Changing a minibinder against a Bacillota N-acetyltransferase

We begin with a 78-residue minibinder that lays its N-terminal loop and three strands against the target, an N-acetyltransferase from Bacillota. The sequence shown may be just one domain of the enzyme. Every structure here is computed, and every verdict on binding is drawn from those computed interfaces, with nothing measured.

The target: MNEIQHIDKQFIIGEIEHPKAFLSYFESGDKEISIDHTVVSPELRGQGIAKQLVDEAVKYAKAHDLKIVPICSYVRKVIEATPEYHDVLVK

The starting design: DEADSFAAIQRRERRGRPYFYLYAYDPERGGFVRLRIASRRTFRRARREARRLFRLAGASLSELDYLLRRIRRELGLN

This is the structural model for those sequences.
């Protein structure tokens, strides 16, 4: 099941107390979130799940007029490689 | 790539008091377990369990120890 849940400042696959994969962030300023972790269980790697989590976080940021600080290096790579995501970066 | 990490931490706050969730990969369950840390007692318990899980997974304890040092520092646990 690849349903992504948005709970407790996380985007989660699996149960909140036992996630299979998640992306976490914290509110770091007015209209700004900082994404600090993206992790995927080893047995789920290679399925594009980490990318799906970033996509969902970007969708949320755009919907709420938020900017993203990509503390997580994976998130930074994805946003930098995706021209339509560049406008969510904090400058 | 950080997506390959076997642990993560999340700082939380309740009524002005900080605490952490430590997520550690459990290869027997095929997912992460969430361990709450708010005190020296829960820190010791979480460290013990997370180190056990890292050994079981064959993961580097240096990754885990870095995260545990951050938690200890930010919660003021000596």
């Amino acid at each position: 099941m690849n349903e992504i849940q948005h709970i407790d400042k996380q985007f989660i696959i699996g149960e909140i107390e036992h996630p299979k994969a998640f992306l976490s962030y914290f509110e770091s300023g007015d209209k700004e979130i900082s994404i600090d972790h993206t992790v995927v269980s080893p047995e789920l790697r290679g399925q594009g799940i980490a990318k799906q989590l970033v996509d969902e976080a970007v969708k949320y940021a755009k919907a709420h007029d938020l900017k993203i600080v990509p503390i997580c290096s994976y998130v930074r790579k994805v946003i930098e490689a995706t021209p339509e995501y560049h406008d969510v970066l904090v400058k | 790539d950080e997506a390959d990490s076997f642990a993560a931490i999340q700082r939380r706050e309740r009524r002005g008091r900080p605490y952490f969730y430590l997520y550690a990969y459990d290869p027997e369950r095929g997912g992460f377990v969430r361990l709450r840390i708010a005190s020296r007692r829960t820190f010791r318990r979480a460290r013990r369990e997370a180190r056990r899980l890292f050994r079981l997974a064959g993961a580097s304890l240096s990754e885990l120890d870095y995260l545990l040092r951050r938690i200890r520092r930010e919660l003021g646990l000596n």

The binder's N-terminal loop runs past target V40, P42 and R45. Its first strand meets target F22 and H37 and reaches D8 and Q10. On the second strand, binder Y23 rests on target P19 and F22, while Y25 lies against S41, P42 and E43. The third strand pairs backbone to backbone with target E17 and P19.

Each design is made from the best one so far, which we call the template, and is compared with it. Changes always refer to binder residues.

Design 1. We start with E2A+Y23D. In the N-terminal loop, E2 only grazes target T38, V39, C72 and S73. Y23 hydrogen-bonds to target Q10 and covers P19 and F22. Together the changes are predicted to impair binding severely, and no reliable pose emerges. A charged aspartate may be a poor neighbour for the nonpolar P19 and F22, but we cannot separate its effect from that of the alanine.

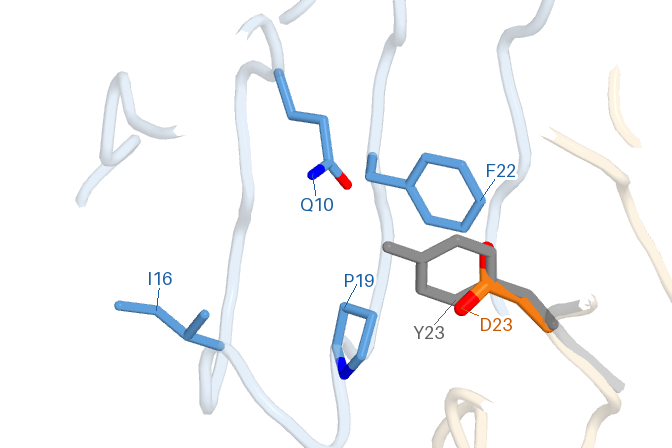
Y23D beside target Q10, I16, P19 and F22, with the old side chain gray, the new one orange and target residues blue, as in all the close-ups. Throughout, dashed lines are the polar contacts of just the one model drawn; the text counts only contacts that most of the models share.

Design 2. Next comes F32D, on the third strand. F32 makes a backbone-to-backbone hydrogen bond with target P19 and sets its ring against P19, V39 and V40. The predicted effect is strongly negative, and the binder cannot be placed with confidence. The likely reason is that aspartate leaves this greasy patch uncovered and brings in a charge that is costly to take out of water.

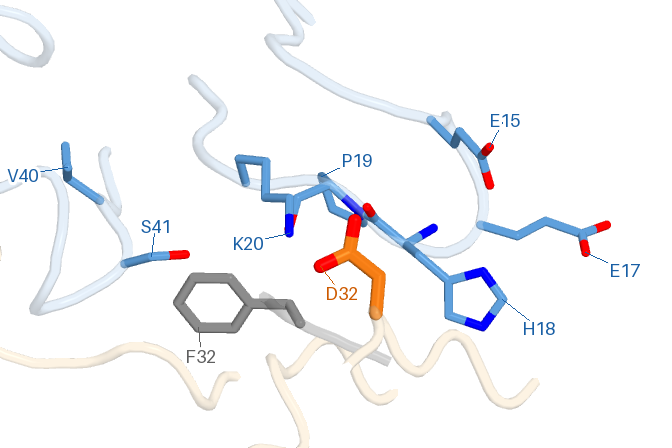
F32D, with the variant laid onto the earlier design's pose, near target E15, E17, H18, P19, K20, V40 and S41.

Design 3. Now take R29N+F32E. R29, in the loop before the third strand, leans on target H18, hydrogen-bonds to it, and has a backbone hydrogen bond with K20. F32 sits on target P19, V39 and V40 as before. This pair is computed to be highly unfavorable, again without a dependable pose. Glutamate probably suits the nonpolar patch no better than aspartate, though R29N may contribute.

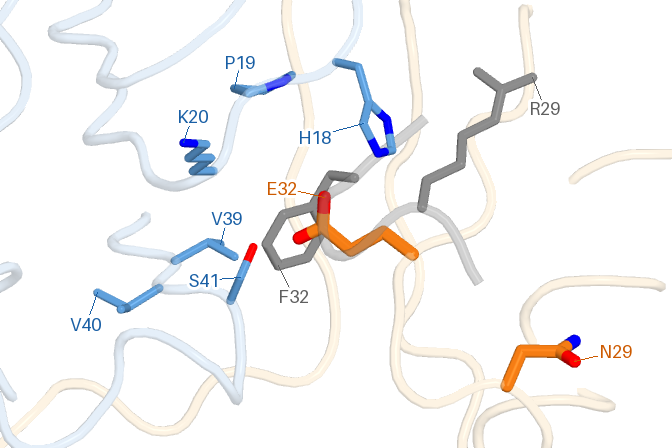
R29N+F32E near target H18, P19, K20, V39, V40 and S41.

Design 4. D4H takes us back to the N-terminal loop, where D4 lies against target R45 and engages it through a salt bridge and a backbone hydrogen bond. The change is predicted to improve binding, and this design becomes the template. H4 gives up the salt bridge but keeps the packing and the backbone bond, and elsewhere binder R29 gains a salt bridge with target E15. A histidine ring can lie against the flat end of an arginine, which may serve this spot better than an opposite charge.

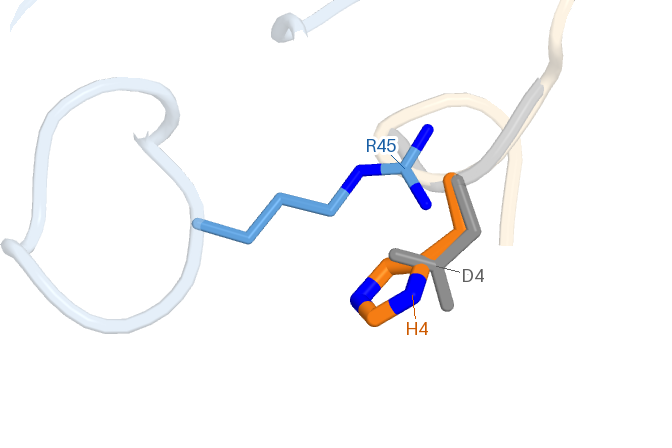
D4H beside target R45.

Design 5. Consider E2Q. In the new template, E2 rests against target C72. The variant is expected to be a weaker binder. Q2 leaves C72 and only brushes target T38 and V39, while binder F32 loses a contact with target K20. The binder may settle a little differently, but these small shifts offer no clear explanation.

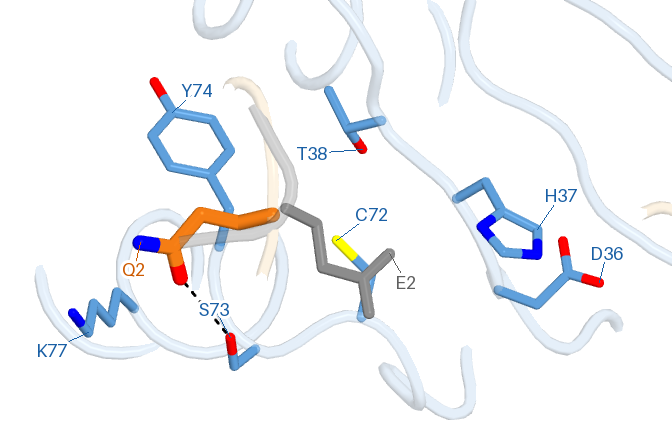
E2Q near target D36, H37, T38, C72, S73, Y74 and K77.

Design 6. One position along, we have A3E. In the template, A3 makes backbone hydrogen bonds with target T38 and R45 and touches Y74. The change is predicted to be harmful. E3 still touches Y74, but both hydrogen bonds go, as do the contacts of binder Q10 with target Q10 and of binder F32 with target K20. A longer, charged side chain plausibly keeps the loop from lying as close as alanine allows.

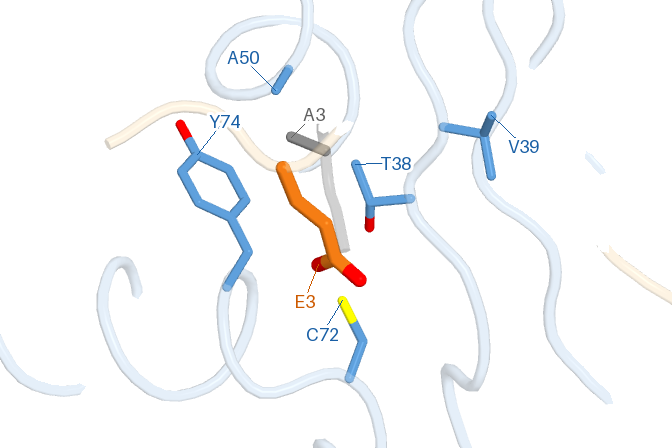
A3E near target T38, V39, A50, C72 and Y74.

Design 7. I9Q+Y23L alters the first and second strands. I9 has a backbone hydrogen bond with target H37, and Y23 contacts target Q10, P19 and F22. Binding is predicted to be greatly impaired. Q9 keeps the backbone bond, while L23 retains only F22. Farther off, binder Y25 stops packing against target E43, and binder R34 loses its backbone pairing and packing with target E17. That spread suggests the sheet sits less well, but either change could be responsible.

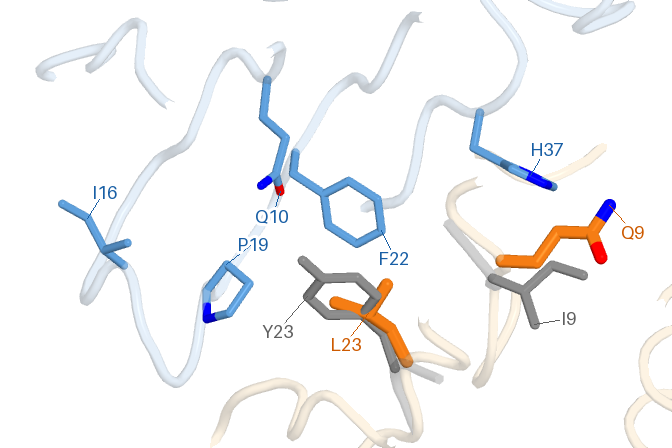
I9Q+Y23L near target Q10, I16, P19, F22 and H37.

Design 8. R29K exchanges one positive side chain for another. The template's R29 forms a salt bridge with target E15 and both hydrogen-bonds to and leans on H18. The change is predicted to be harmless, with no real gain either, so the template stays. K29 keeps only the packing against H18. We can infer that the two polar links add little, perhaps because water competes for them.

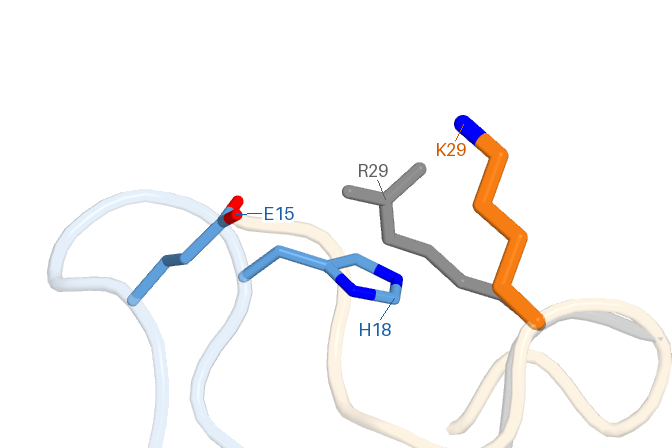
R29K beside target E15 and H18.

Design 9. E2L+H4Y puts larger nonpolar surfaces into the N-terminal loop. Beforehand, E2 touches target C72, and H4 lies on target R45 with a backbone hydrogen bond to it. Here the predicted effect is negative. L2 merely skims target H37, T38 and V39. Y4 contacts target V40 and R45 but lacks the backbone bond. Binder F32 also loses target K20, and binder R34 its salt bridge with target E17. The loop may be displaced, though we cannot say by which change.

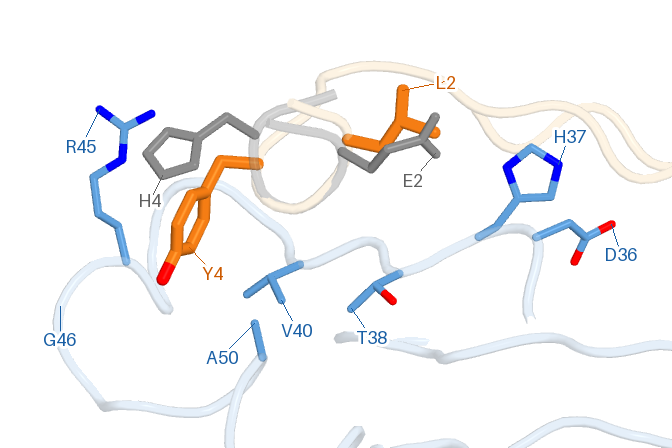
E2L+H4Y near target D36, H37, T38, V40, R45, G46 and A50.

Design 10. We turn to F6L+G31A. F6, in the N-terminal loop, rests on target P42. G31, on the third strand, makes only glancing contact with target P19, K20, S41 and E43. The pair is computed to be favorable, and both changes join D4H in the template. L6 still covers P42, and A31 now nestles against target H18 and K20. Binder G30 switches its backbone hydrogen bond from target K20 to S41, and binder A3 gains packing against target T38. Binder R29 loses its salt bridge with target E15, and Y25 its packing against target E43. The added methyl group may fill a gap and steady the strand, but neither change is tested alone.

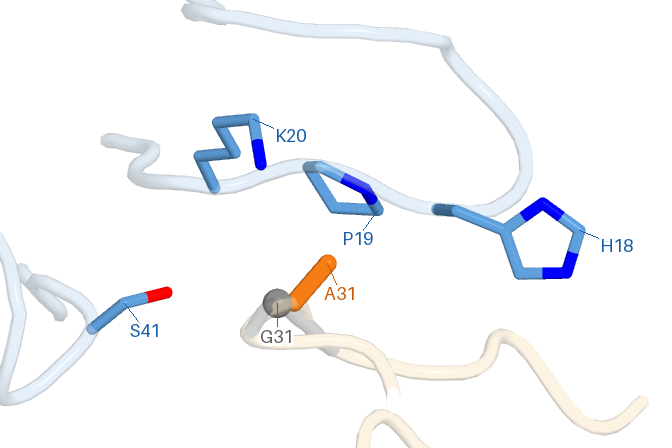
G31A near target H18, P19, K20 and S41.

Design 11. A31L+F32S changes two neighbours on the third strand. A31 touches target H18 and K20, and F32 now spans target P19, F22, V39 and V40. We expect a much weaker binder from this prediction. L31 keeps the alanine's partners. S32 holds on to P19, backbone bond included, but loses F22, V39 and V40. Binder R29 drops its hydrogen bond to target H18, and new contacts from binder A3 to target R45 and from Y25 to target E43 do not compensate. Serine is probably too small to cover the patch, though the leucine may share the cost.

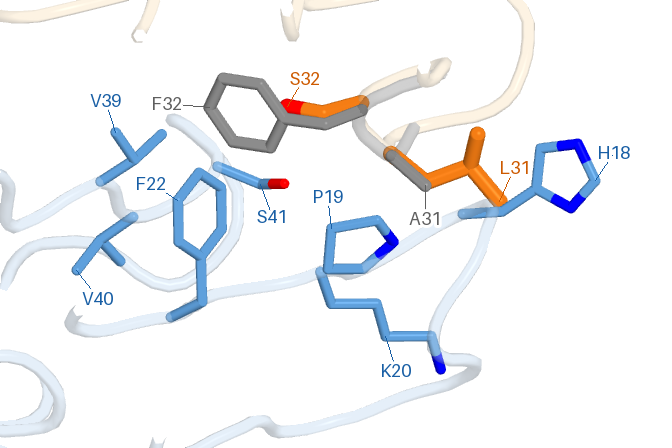
A31L+F32S near target H18, P19, K20, F22, V39, V40 and S41.

Design 12. Next is E2P. In this template, E2 has only a faint contact with target Y74. The predicted effect is neutral, and we keep the template. P2 brushes target T38, V39, C72, S73 and Y74, and binder V33 gains a contact with target H18. Position 2 apparently needs no negative charge, so charge alone is unlikely to explain the glutamine result.

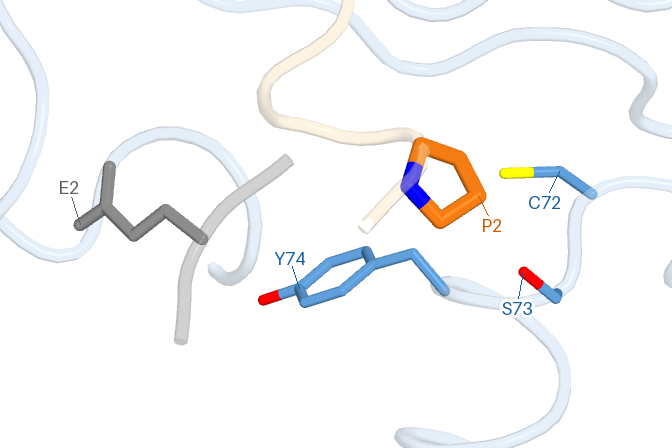
E2P, with the old binder laid onto the new pose, beside target C72, S73 and Y74.

Design 13. Y23N+L61F pairs an interface position with one in the binder's second helix. Y23 hydrogen-bonds to target Q10 and lies on P19 and F22, while L61 has no lasting contact with the target. The combination is predicted to be helpful, and both changes enter the template. N23 touches only F22, and F61 also stays clear of the target. Binder R34 gains packing against target I16, while binder Q10 stops packing against target Q10. A smaller residue at 23 may let the third strand settle closer. Size cannot be the whole story, since the designs carrying aspartate or leucine here fare badly, each with a second change. Any effect of F61 is presumably indirect.

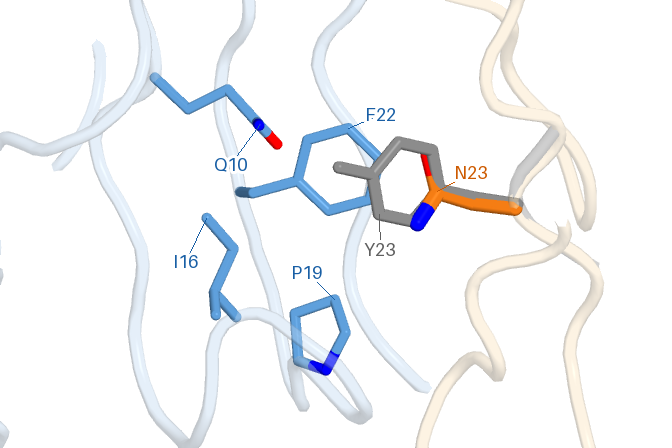
Y23N near target Q10, I16, P19 and F22.

Design 14. Y25W+F32Y enlarges two aromatic residues. Y25 lies against target S41 and P42 and hydrogen-bonds to E43. F32 covers target P19, F22, V39 and V40. The result is computed to be very unfavorable. W25 keeps the packing but loses the E43 bond, and Y32 trades V40 for S41. Contacts also vanish between binder L6 and target P42, binder G30 and target S41, and binder A31 and target K20. The extra bulk may pry this region apart, with the share of each change unknown.

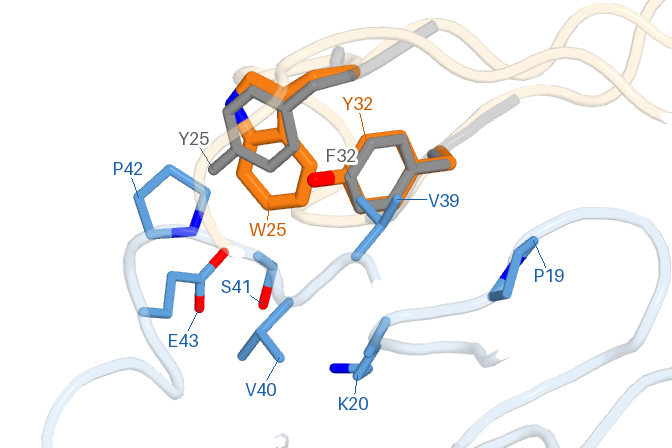
Y25W+F32Y near target P19, K20, V39, V40, S41, P42 and E43.

Design 15. Now F32L+R34F. F32 occupies its usual nonpolar patch. R34 forms salt bridges with target D8 and E17, lies against I16 and E17, and pairs its backbone with E17. These changes are predicted to impair binding sharply, and the model finds no convincing pose. Phenylalanine cannot replace the arginine's salt bridges, and leucine lacks a broad, flat ring. Either loss, or both, could account for the result.

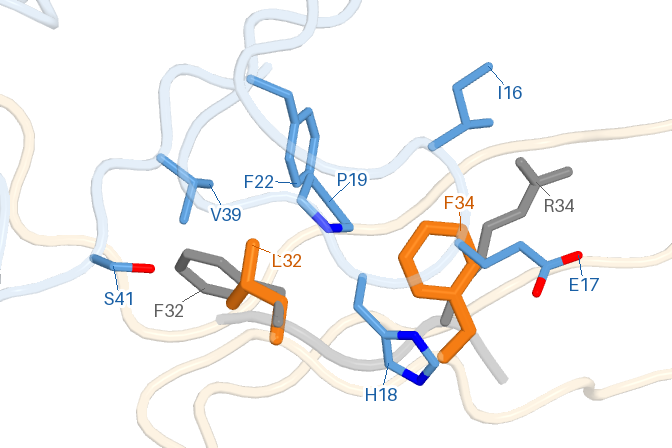
F32L+R34F near target I16, E17, H18, P19, F22, V39 and S41.

Design 16. N23Y restores the original tyrosine while keeping F61. The template's N23 touches only target F22. The reversal is expected to give a weaker binder. Y23 regains target Q10 and P19, and binder Q10 gains a hydrogen bond to target Q10. However, binder F32 loses target F22, and binder R34 loses target I16 and its salt bridge with D8. This isolates position 23: with F61 present, the prediction prefers asparagine, perhaps because tyrosine makes its own contacts at the expense of the third strand.

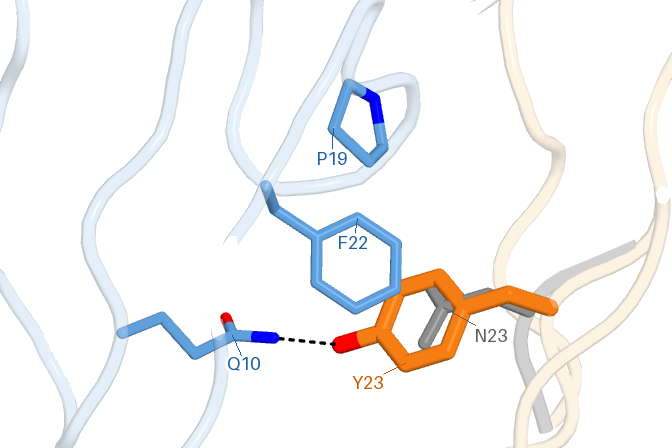
N23Y beside target Q10, P19 and F22.

Design 17. Consider H4W+Y25R. H4 lies against target R45 and now hydrogen-bonds to it through both backbone and side chain. Y25 contacts target S41, P42 and E43. The predicted effect is heavily negative, with no trustworthy pose. Tryptophan may be too bulky beside R45, and arginine may cover P42 poorly despite the nearby acidic E43. The pair does not tell us which matters more.

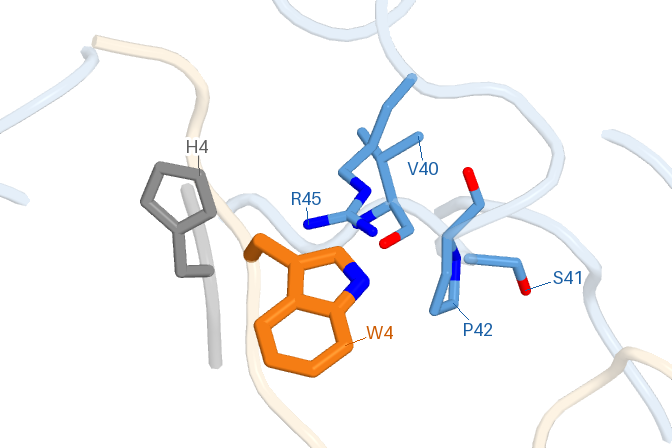
H4W near target V40, S41, P42 and R45.

The best design overall is design 13, which carries D4H+F6L+Y23N+G31A+L61F. Its interface is modelled with confidence, and it is predicted to bind far better than the starting design.

Its sequence: DEAHSLAAIQRRERRGRPYFYLNAYDPERGAFVRLRIASRRTFRRARREARRLFRLAGASFSELDYLLRRIRRELGLN

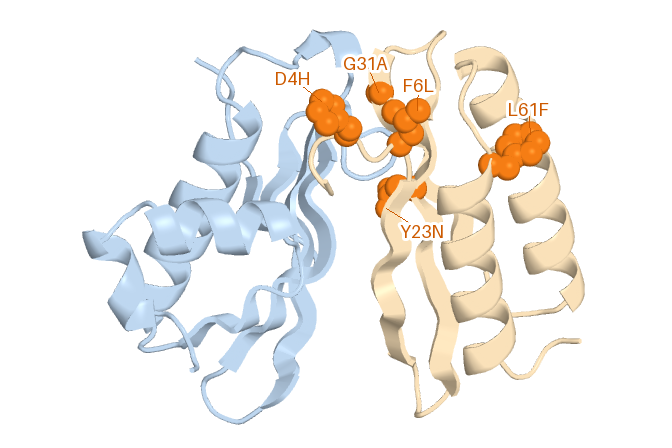
The whole final complex, with the target pale blue, the binder pale orange and the side chains that differ from the start as orange spheres.

So what does this target want? Above all, the predictions favor phenylalanine at binder position 32, covering target P19, F22, V39 and V40 on a strand paired with the target's backbone. Every design that replaces it fares far worse, although only aspartate is tested alone. They also favor keeping arginine at 34, facing target D8 and E17, and tyrosine at 25, over target S41, P42 and E43, though that evidence comes from paired changes.

Around this core, the predictions favor modest side chains: alanine at binder position 3, histidine at 4 against target R45, asparagine at 23 beside target F22, and, as a pair, leucine at 6 with alanine at 31. Position 29 accepts arginine or lysine, and position 2 accepts glutamate or proline, while glutamine there is predicted to do worse. What to avoid, on these predictions, is acid at 3 or 32, and probably larger rings at 4 and 25 or any residue that wins contacts for itself while pulling the third strand off the target.